A lone tyrosine sits among the residues of this site, on a long loop that also carries phenylalanines, a leucine and an isoleucine, with helices alongside. The target is a core-binding (CB) domain-containing protein from Streptomyces niveus, and the binder is a 92-residue minibinder.

Target sequence: MGLEVGTPFLISPLFEYDVVLNGFFQSPGMRMRAVNTQFGYARDLAAFLTFLWASRRRKGWRDAVEEDHLAYLVWRRRDDDGPRIAGATWNREVAGVDAFYQWAVRSGHVPTGPIPKVAR

Starting binder: GSEELRQRALGELTNRKSGNEWVVASDEAKELIAQAVVKIAKSFPDLSLDALLALATHVLFNDGIDVTKKSDEEVKKIVEEIIASGKVDVNN

The predicted pose of the binder on its target:
């Protein structure tokens, strides 16, 4: 266990290292994941955080609300100008983002996450 | 050479995220991954950059082993076991 900096973690578009955010990637649950699983969560979160930055007036992860999540869903699944991913792909991607926010709520970093508890 | 390989690995980790995109991995992790790629390539020179990046990521993150602090012989044995186990697909 000598590689705590060895877990995947995220850097902002301005190349800033968020110590609190990256605590998620140093959690026991994350460090015990296979490479593909760890990268999957990081990419899903990075894609959501990129959407917040590029399309939601540069919001950070702490400021995300349900409206931001719903806009991301519409962009990913429905918008003619978006990627229009399949439902199964969305379910996998949203699970990764949801896992981050469940961790953030449990850890006391935000009072609530932006992802409603609805059927996947 | 080794430096050219390191720069290519670092470039792949860095330049995919320019502009308004979040970057997967920290600066220190990117350098550590790039250094691990070079260490592995010494014993596995015919592996693609994608395969080397996959192996470096696996040994550093899944196994929690800092191969940049290990001897080349130790790194070779560790990587051979990962390859033999099939945990990492090196034919991509």
């Amino acid at each position: 266990m000598g590689l705590e900096v060895g877990t995947p973690f995220l850097i902002s578009p301005l190349f800033e290292y968020d110590v609190v955010l990256n605590g998620f990637f140093q959690s026991p649950g994350m460090r015990m994941r296979a490479v593909n699983t760890q990268f999957g969560y990081a990419r899903d979160l990075a894609a959501f955080l990129t959407f917040l930055w590029a399309s939601r007036r540069r919001k950070g992860w702490r400021d995300a609300v349900e409206e931001d999540h719903l806009a991301y869903l519409v962009w990913r699944r429905r918008d003619d100008d978006g990627p229009r991913i399949a439902g199964a792909t969305w379910n996998r991607e949203v699970a990764g983002v949801d896992a981050f926010y469940q961790w953030a709520v449990r850890s006391g970093h935000v009072p609530t996450g932006p992802i409603p508890k609805v059927a996947r | 050479g080794s430096e050219e390989l390191r720069q290519r690995a670092l470039g792949e980790l860095t330049n995919r995220k320019s502009g308004n995109e979040w970057v997967v991995a920290s600066d220190e992790a990117k350098e550590l991954i790039a250094q691990a790629v070079v260490k592995i390539a010494k014993s596995f020179p015919d592996l693609s950059l994608d395969a080397l990046l996959a192996l470096a990521t696996h040994v550093l993150f899944n196994d929690g082993i800092d191969v940049t602090k290990k001897s080349d012989e130790e790194v070779k044995k560790i990587v051979e076991e990962i390859i033999a186990s099939g945990k990492v697909d090196v034919n991509n």

All structures and changes in binding here come from computation, not experiment. Each mutant is made from the working design, the best so far, and compared with it. The starting binder cannot be placed reliably on the target.

## E21W

Binder E21 is a loop residue with no assignable contacts. What does a tryptophan do here? Predicted binding is essentially unchanged. The binder's placement remains uncertain despite the large aromatic ring, and the mutation is dropped.

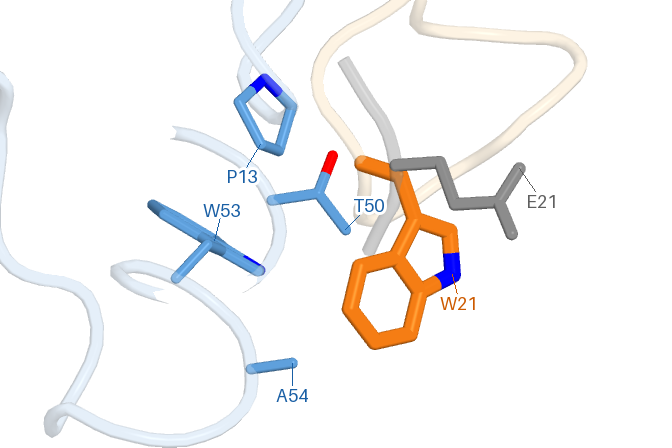
E21W, with the old side chain gray, the new one orange, and target P13, T50, W53 and A54 blue. The close-ups each come from a single predicted structure, whose polar contacts are dashed; a bond that most other predictions lack is treated as absent in the text.

## F61I

What if F61, in binder helix 3 and also without known partners, becomes isoleucine? The mutant scores about level with the start. Neither has a dependable pose to interpret, and F61 stays.

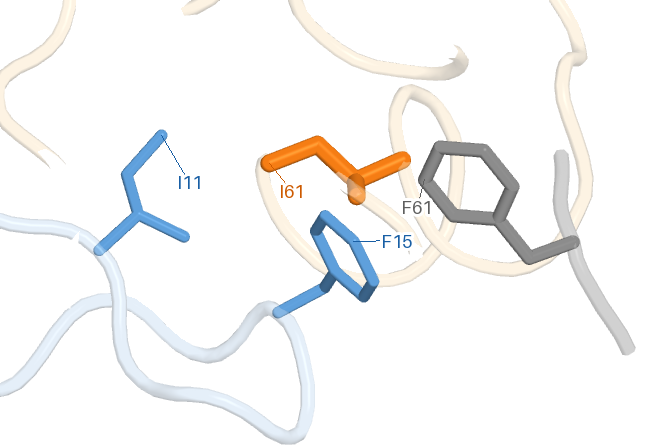
F61I near target I11 and F15, with the old binder laid onto the new pose.

## A25P + L53H

Binder A25 in the loop and L53 in helix 3 have no defined contacts either. How do proline and histidine fare? The pair brings a predicted gain and becomes the working design. A pose emerges, with P25 against target F9 and I11, and H53 against target Y17. Proline may stiffen the loop while offering a nonpolar ring, though either mutation could be responsible.

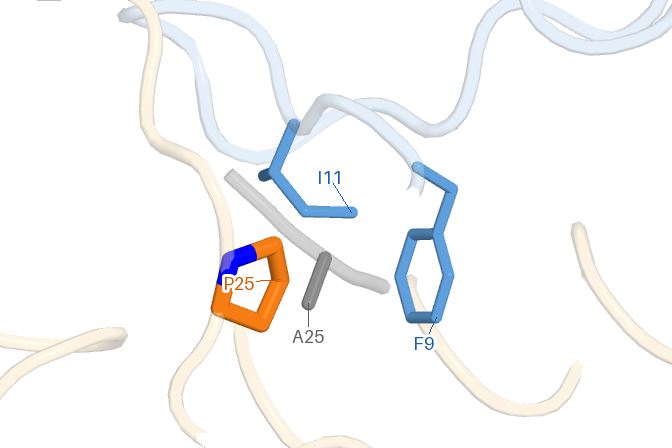
A25P beside target F9 and I11.

## N20Q + T57V

Binder loop residue N20 grazes target P13, T50, W53, A54 and R58, while T57 in helix 3 rests on target I11 and Y17. What follows from lengthening one and making the other nonpolar? Predicted binding is improved, and both mutations are kept. The neighbors stay the same. Valine replaces a hydroxyl with a methyl, which may suit its hydrophobic partners, but its effect cannot be separated from glutamine's.

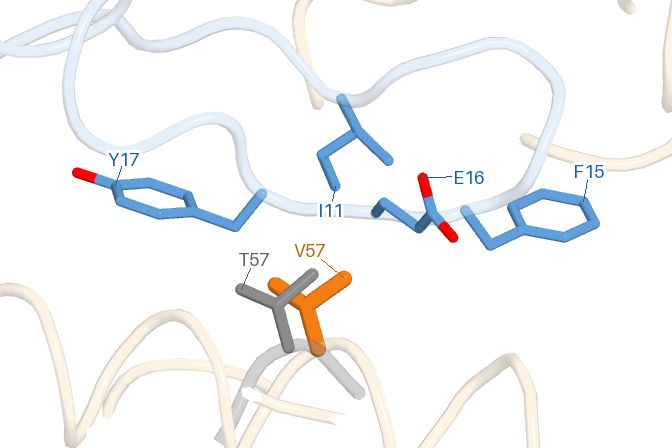
T57V among target I11, F15, E16 and Y17.

## H53D

Binder H53 now touches target L3 and Y17. How does a small acid compare? Predicted binding stays about the same, and histidine remains. D53 reaches only Y17, suggesting that neither the ring nor its contact with L3 is essential.

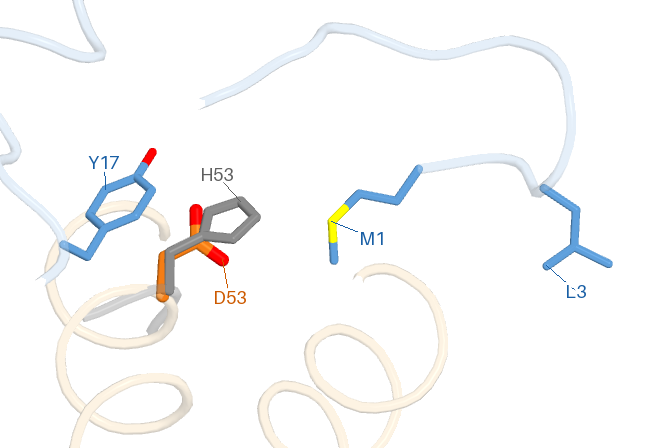
H53D with target M1, L3 and Y17.

## E21D + I33P

Binder E21 lies against target T50, and I33 in helix 2 against target F9. What happens with aspartate and proline? The predicted loss is large, and the pair is discarded. The binder no longer has a reliable pose. Proline, which lacks the backbone NH that a helix uses for hydrogen bonding, is the likelier cause, though this mutant alone cannot show it.

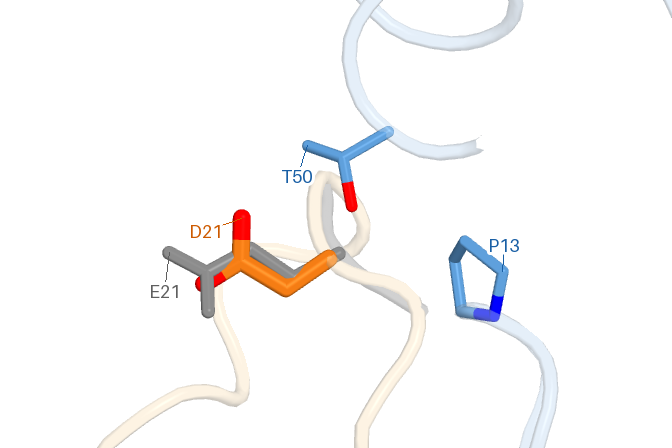
E21D near target P13 and T50.

## V24Q

Binder loop residue V24 nestles among target L10, F39, A42 and R43. What does polar glutamine change? The mutant scores roughly even with the working design, which keeps valine. Q24 retains only L10, so the contacts do not explain why the difference is so small.

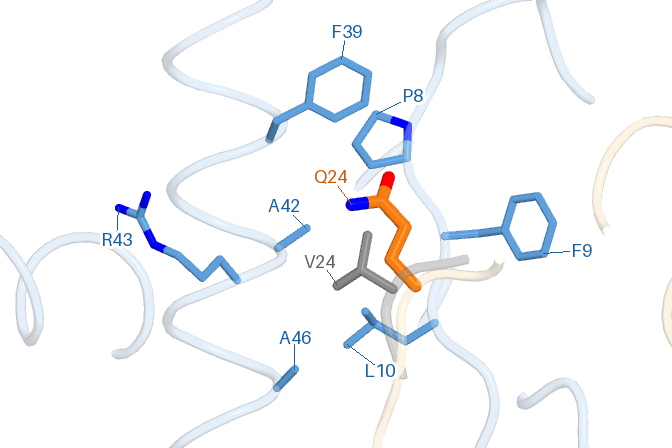
V24Q among target residues including L10, F39, A42 and R43.

## W22Y

In the same loop, binder W22 meets target L10, I11, S12, P13, L21, A46 and L49, and its backbone hydrogen-bonds to target T50. How does tyrosine compare? Predicted binding is about unchanged, and W22 stays. Y22 gives up I11 and L21 but keeps the rest, including the hydrogen bond, so a smaller aromatic seems adequate.

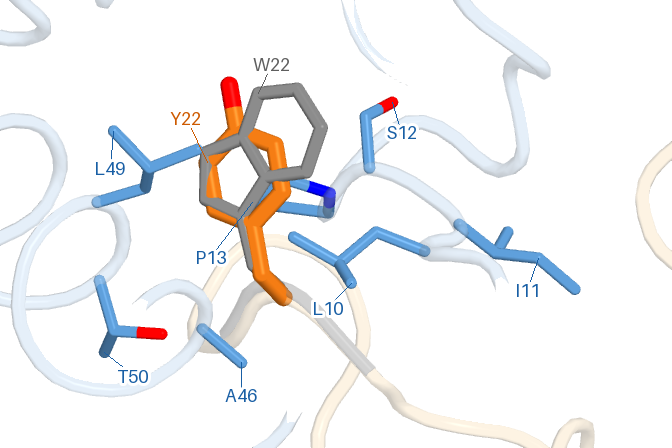
W22Y with target L10, I11, S12, P13, A46, L49 and T50.

## K17L

K17, in binder helix 1, makes no lasting contact with the target. Does leucine make a difference? It is predicted to improve binding and is carried forward. L17 settles against target I11 and F15, probably extending the hydrophobic interface where a flexible, charged lysine offered little.

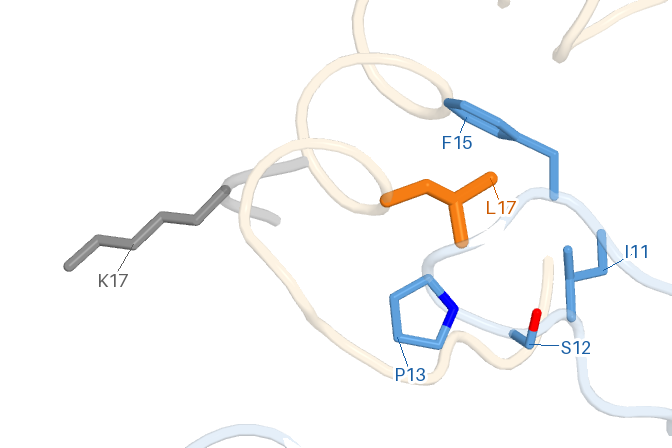
K17L near target I11, S12, P13 and F15, with the old binder laid onto the new pose.

## V23W + D50M

Binder loop residue V23 shares a backbone-to-backbone hydrogen bond with target I11, and D50 in helix 3 touches target V19. What do two larger side chains bring? The mutant scores far below the working design and is dropped. Its placement becomes uncertain. Tryptophan might crowd the paired backbones, although methionine could contribute too.

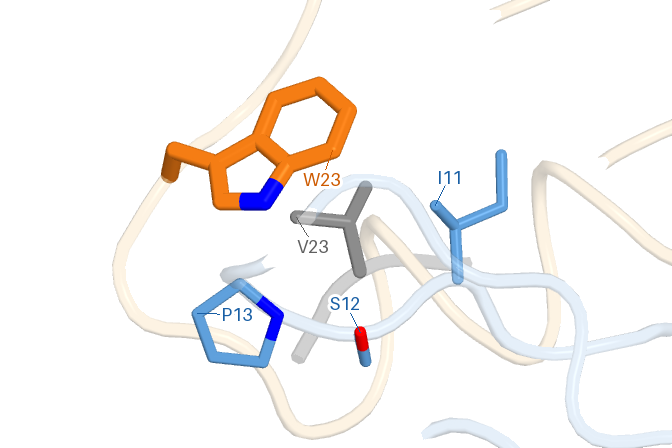
V23W near target I11, S12 and P13, with the mutant laid onto the earlier pose.

## Q20N + E21G

Binder Q20 brushes target P13, T50 and W53, and binder E21 leans on that same threonine. What if both are shortened? Predicted binding is sharply reduced, so neither mutation is kept. N20 rests on target W53, G21 makes only glancing contacts, and the pose shifts: binder I33 leaves target F9, while binder H53 and V57 leave target Y17. Glycine may loosen the loop, but it is not tested alone.

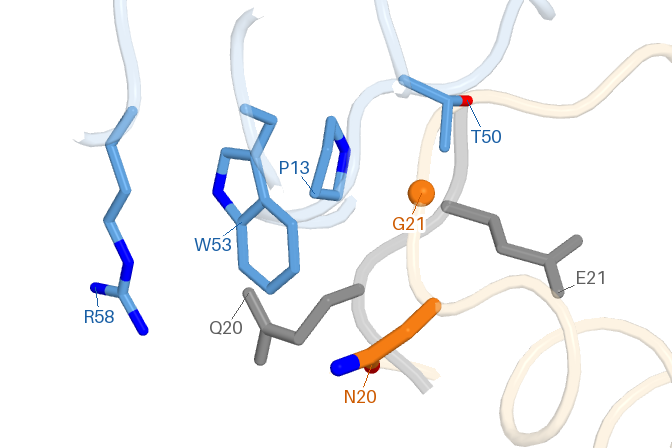
Q20N + E21G with target P13, T50, W53 and R58.

## V23A + D50V

Binder V23 still pairs with target I11, and binder D50 still meets target V19. How do alanine and valine fare there? They give a large predicted loss and are set aside. Both the backbone bond and the V19 contact survive, leaving the result unexplained. Both mutants that replace V23 fare badly, hinting that its side chain matters, but both also alter position 50.

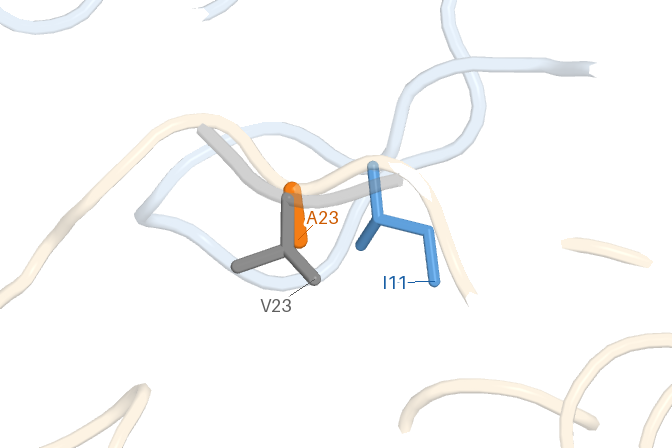
V23A beside target I11.

## D50L

What if binder D50, touching only target V19, becomes leucine on its own? This mutant scores above the working design and replaces it. L50 spans target Y17, V19, N22 and G23, probably covering this patch better than a short acid can. Elsewhere, binder V37 reaches target L3 and binder V57 reaches target E16, while binder V24 loses target R43. Binder N62 trades packing against target F15 for a hydrogen bond to its backbone.

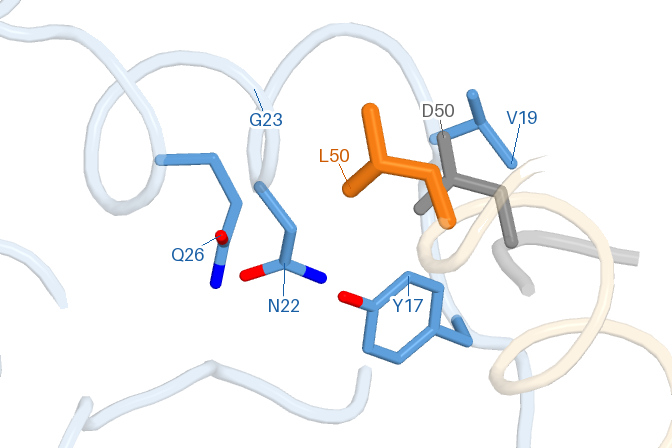
D50L among target Y17, V19, N22, G23 and Q26.

## D63P

Binder D63 lies in the loop after helix 3, without a stable target partner. What does proline do here? Predicted binding is improved, and the mutation is kept. P63 has no stable partner either, and binder N62 loses its bond to target F15, so contacts do not account for the gain. Proline may favor a useful loop shape.

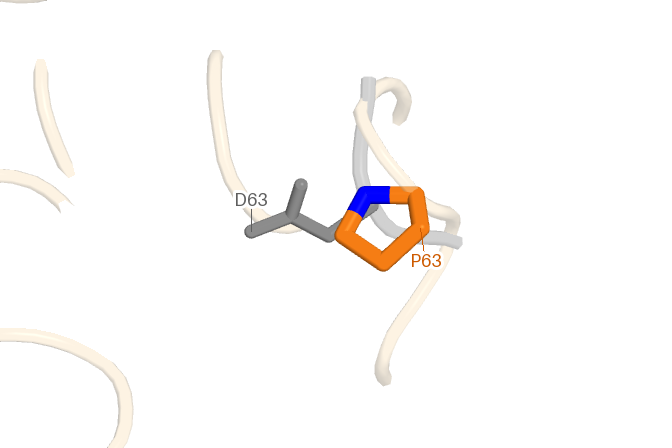
D63P, with no target residue close enough to draw.

## E21D

Binder E21 continues to rest on target T50. What does aspartate do by itself? Predicted binding is little changed, and glutamate stays. D21 only skims target I11, S12, P13 and T50. This tolerance points to I33P as the likely source of the earlier pair's loss.

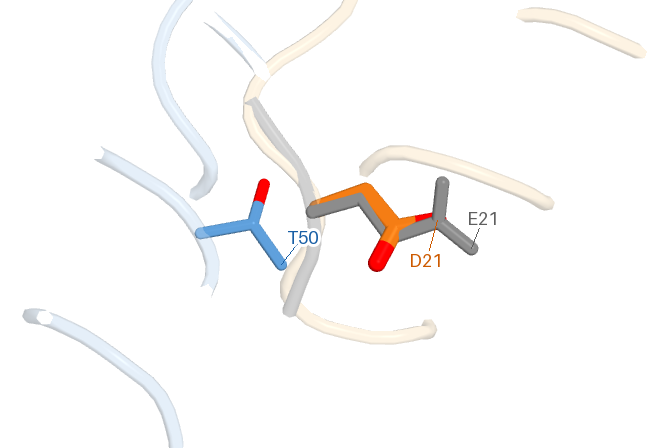
E21D beside target T50.

## L17H

Binder L17 sits against target I11 and F15. How does histidine compare? It is predicted to impair binding severely, so leucine stays. H17 holds no persistent target contact, although binder N62 regains its bond to the target F15 backbone. Like lysine, histidine is probably too polar for this patch.

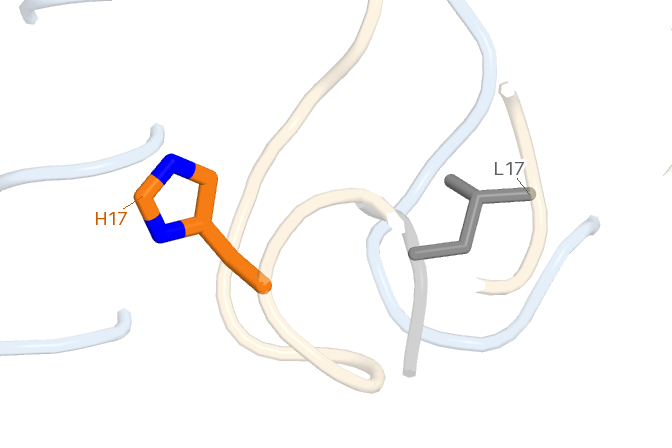
L17H, with the old binder laid onto the new pose and no target residue close enough to draw.

## What the predictions favor

The best design carries K17L + N20Q + A25P + D50L + L53H + T57V + D63P. It scores far above the start and has a confidently modelled interface.

Final binder: GSEELRQRALGELTNRLSGQEWVVPSDEAKELIAQAVVKIAKSFPDLSLLALHALAVHVLFNPGIDVTKKSDEEVKKIVEEIIASGKVDVNN

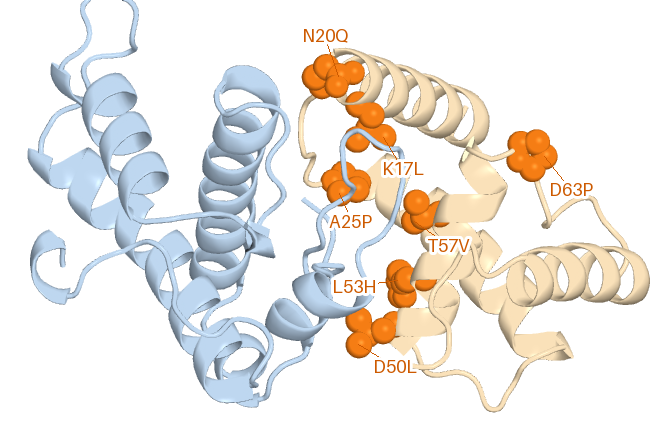
The final complex, with the target pale blue, the binder pale orange and side chains that differ from the start as orange spheres.

The predictions favor nonpolar cover for the target's long loop and the helix that follows. Leucine is preferred at binder position 17, against target I11 and F15, and at 50, around target Y17 and V19. Each is supported by a single mutation, as is proline at 63, outside the interface. Binder P25 and V57 fit the nonpolar pattern, though each arrives in a pair. Binder I33 and F61 add cover for target F9 and F15.

The binder loop supplies an aromatic at 22, where tryptophan and tyrosine both serve, and a backbone bond from V23 to target I11. Polar side chains complete the model, with hydrogen bonds from binder Q20 to target W53 and R58, binder K30 to the target G6 backbone, and binder H58 to target E16. Binder positions 21, 24 and 53 tolerate aspartate, glutamine and aspartate, respectively.

The predictions disfavor lysine or histidine at binder position 17. Less certainly, because the evidence comes from pairs, they argue against proline at 33 in helix 2, glycine at 21 and replacing V23.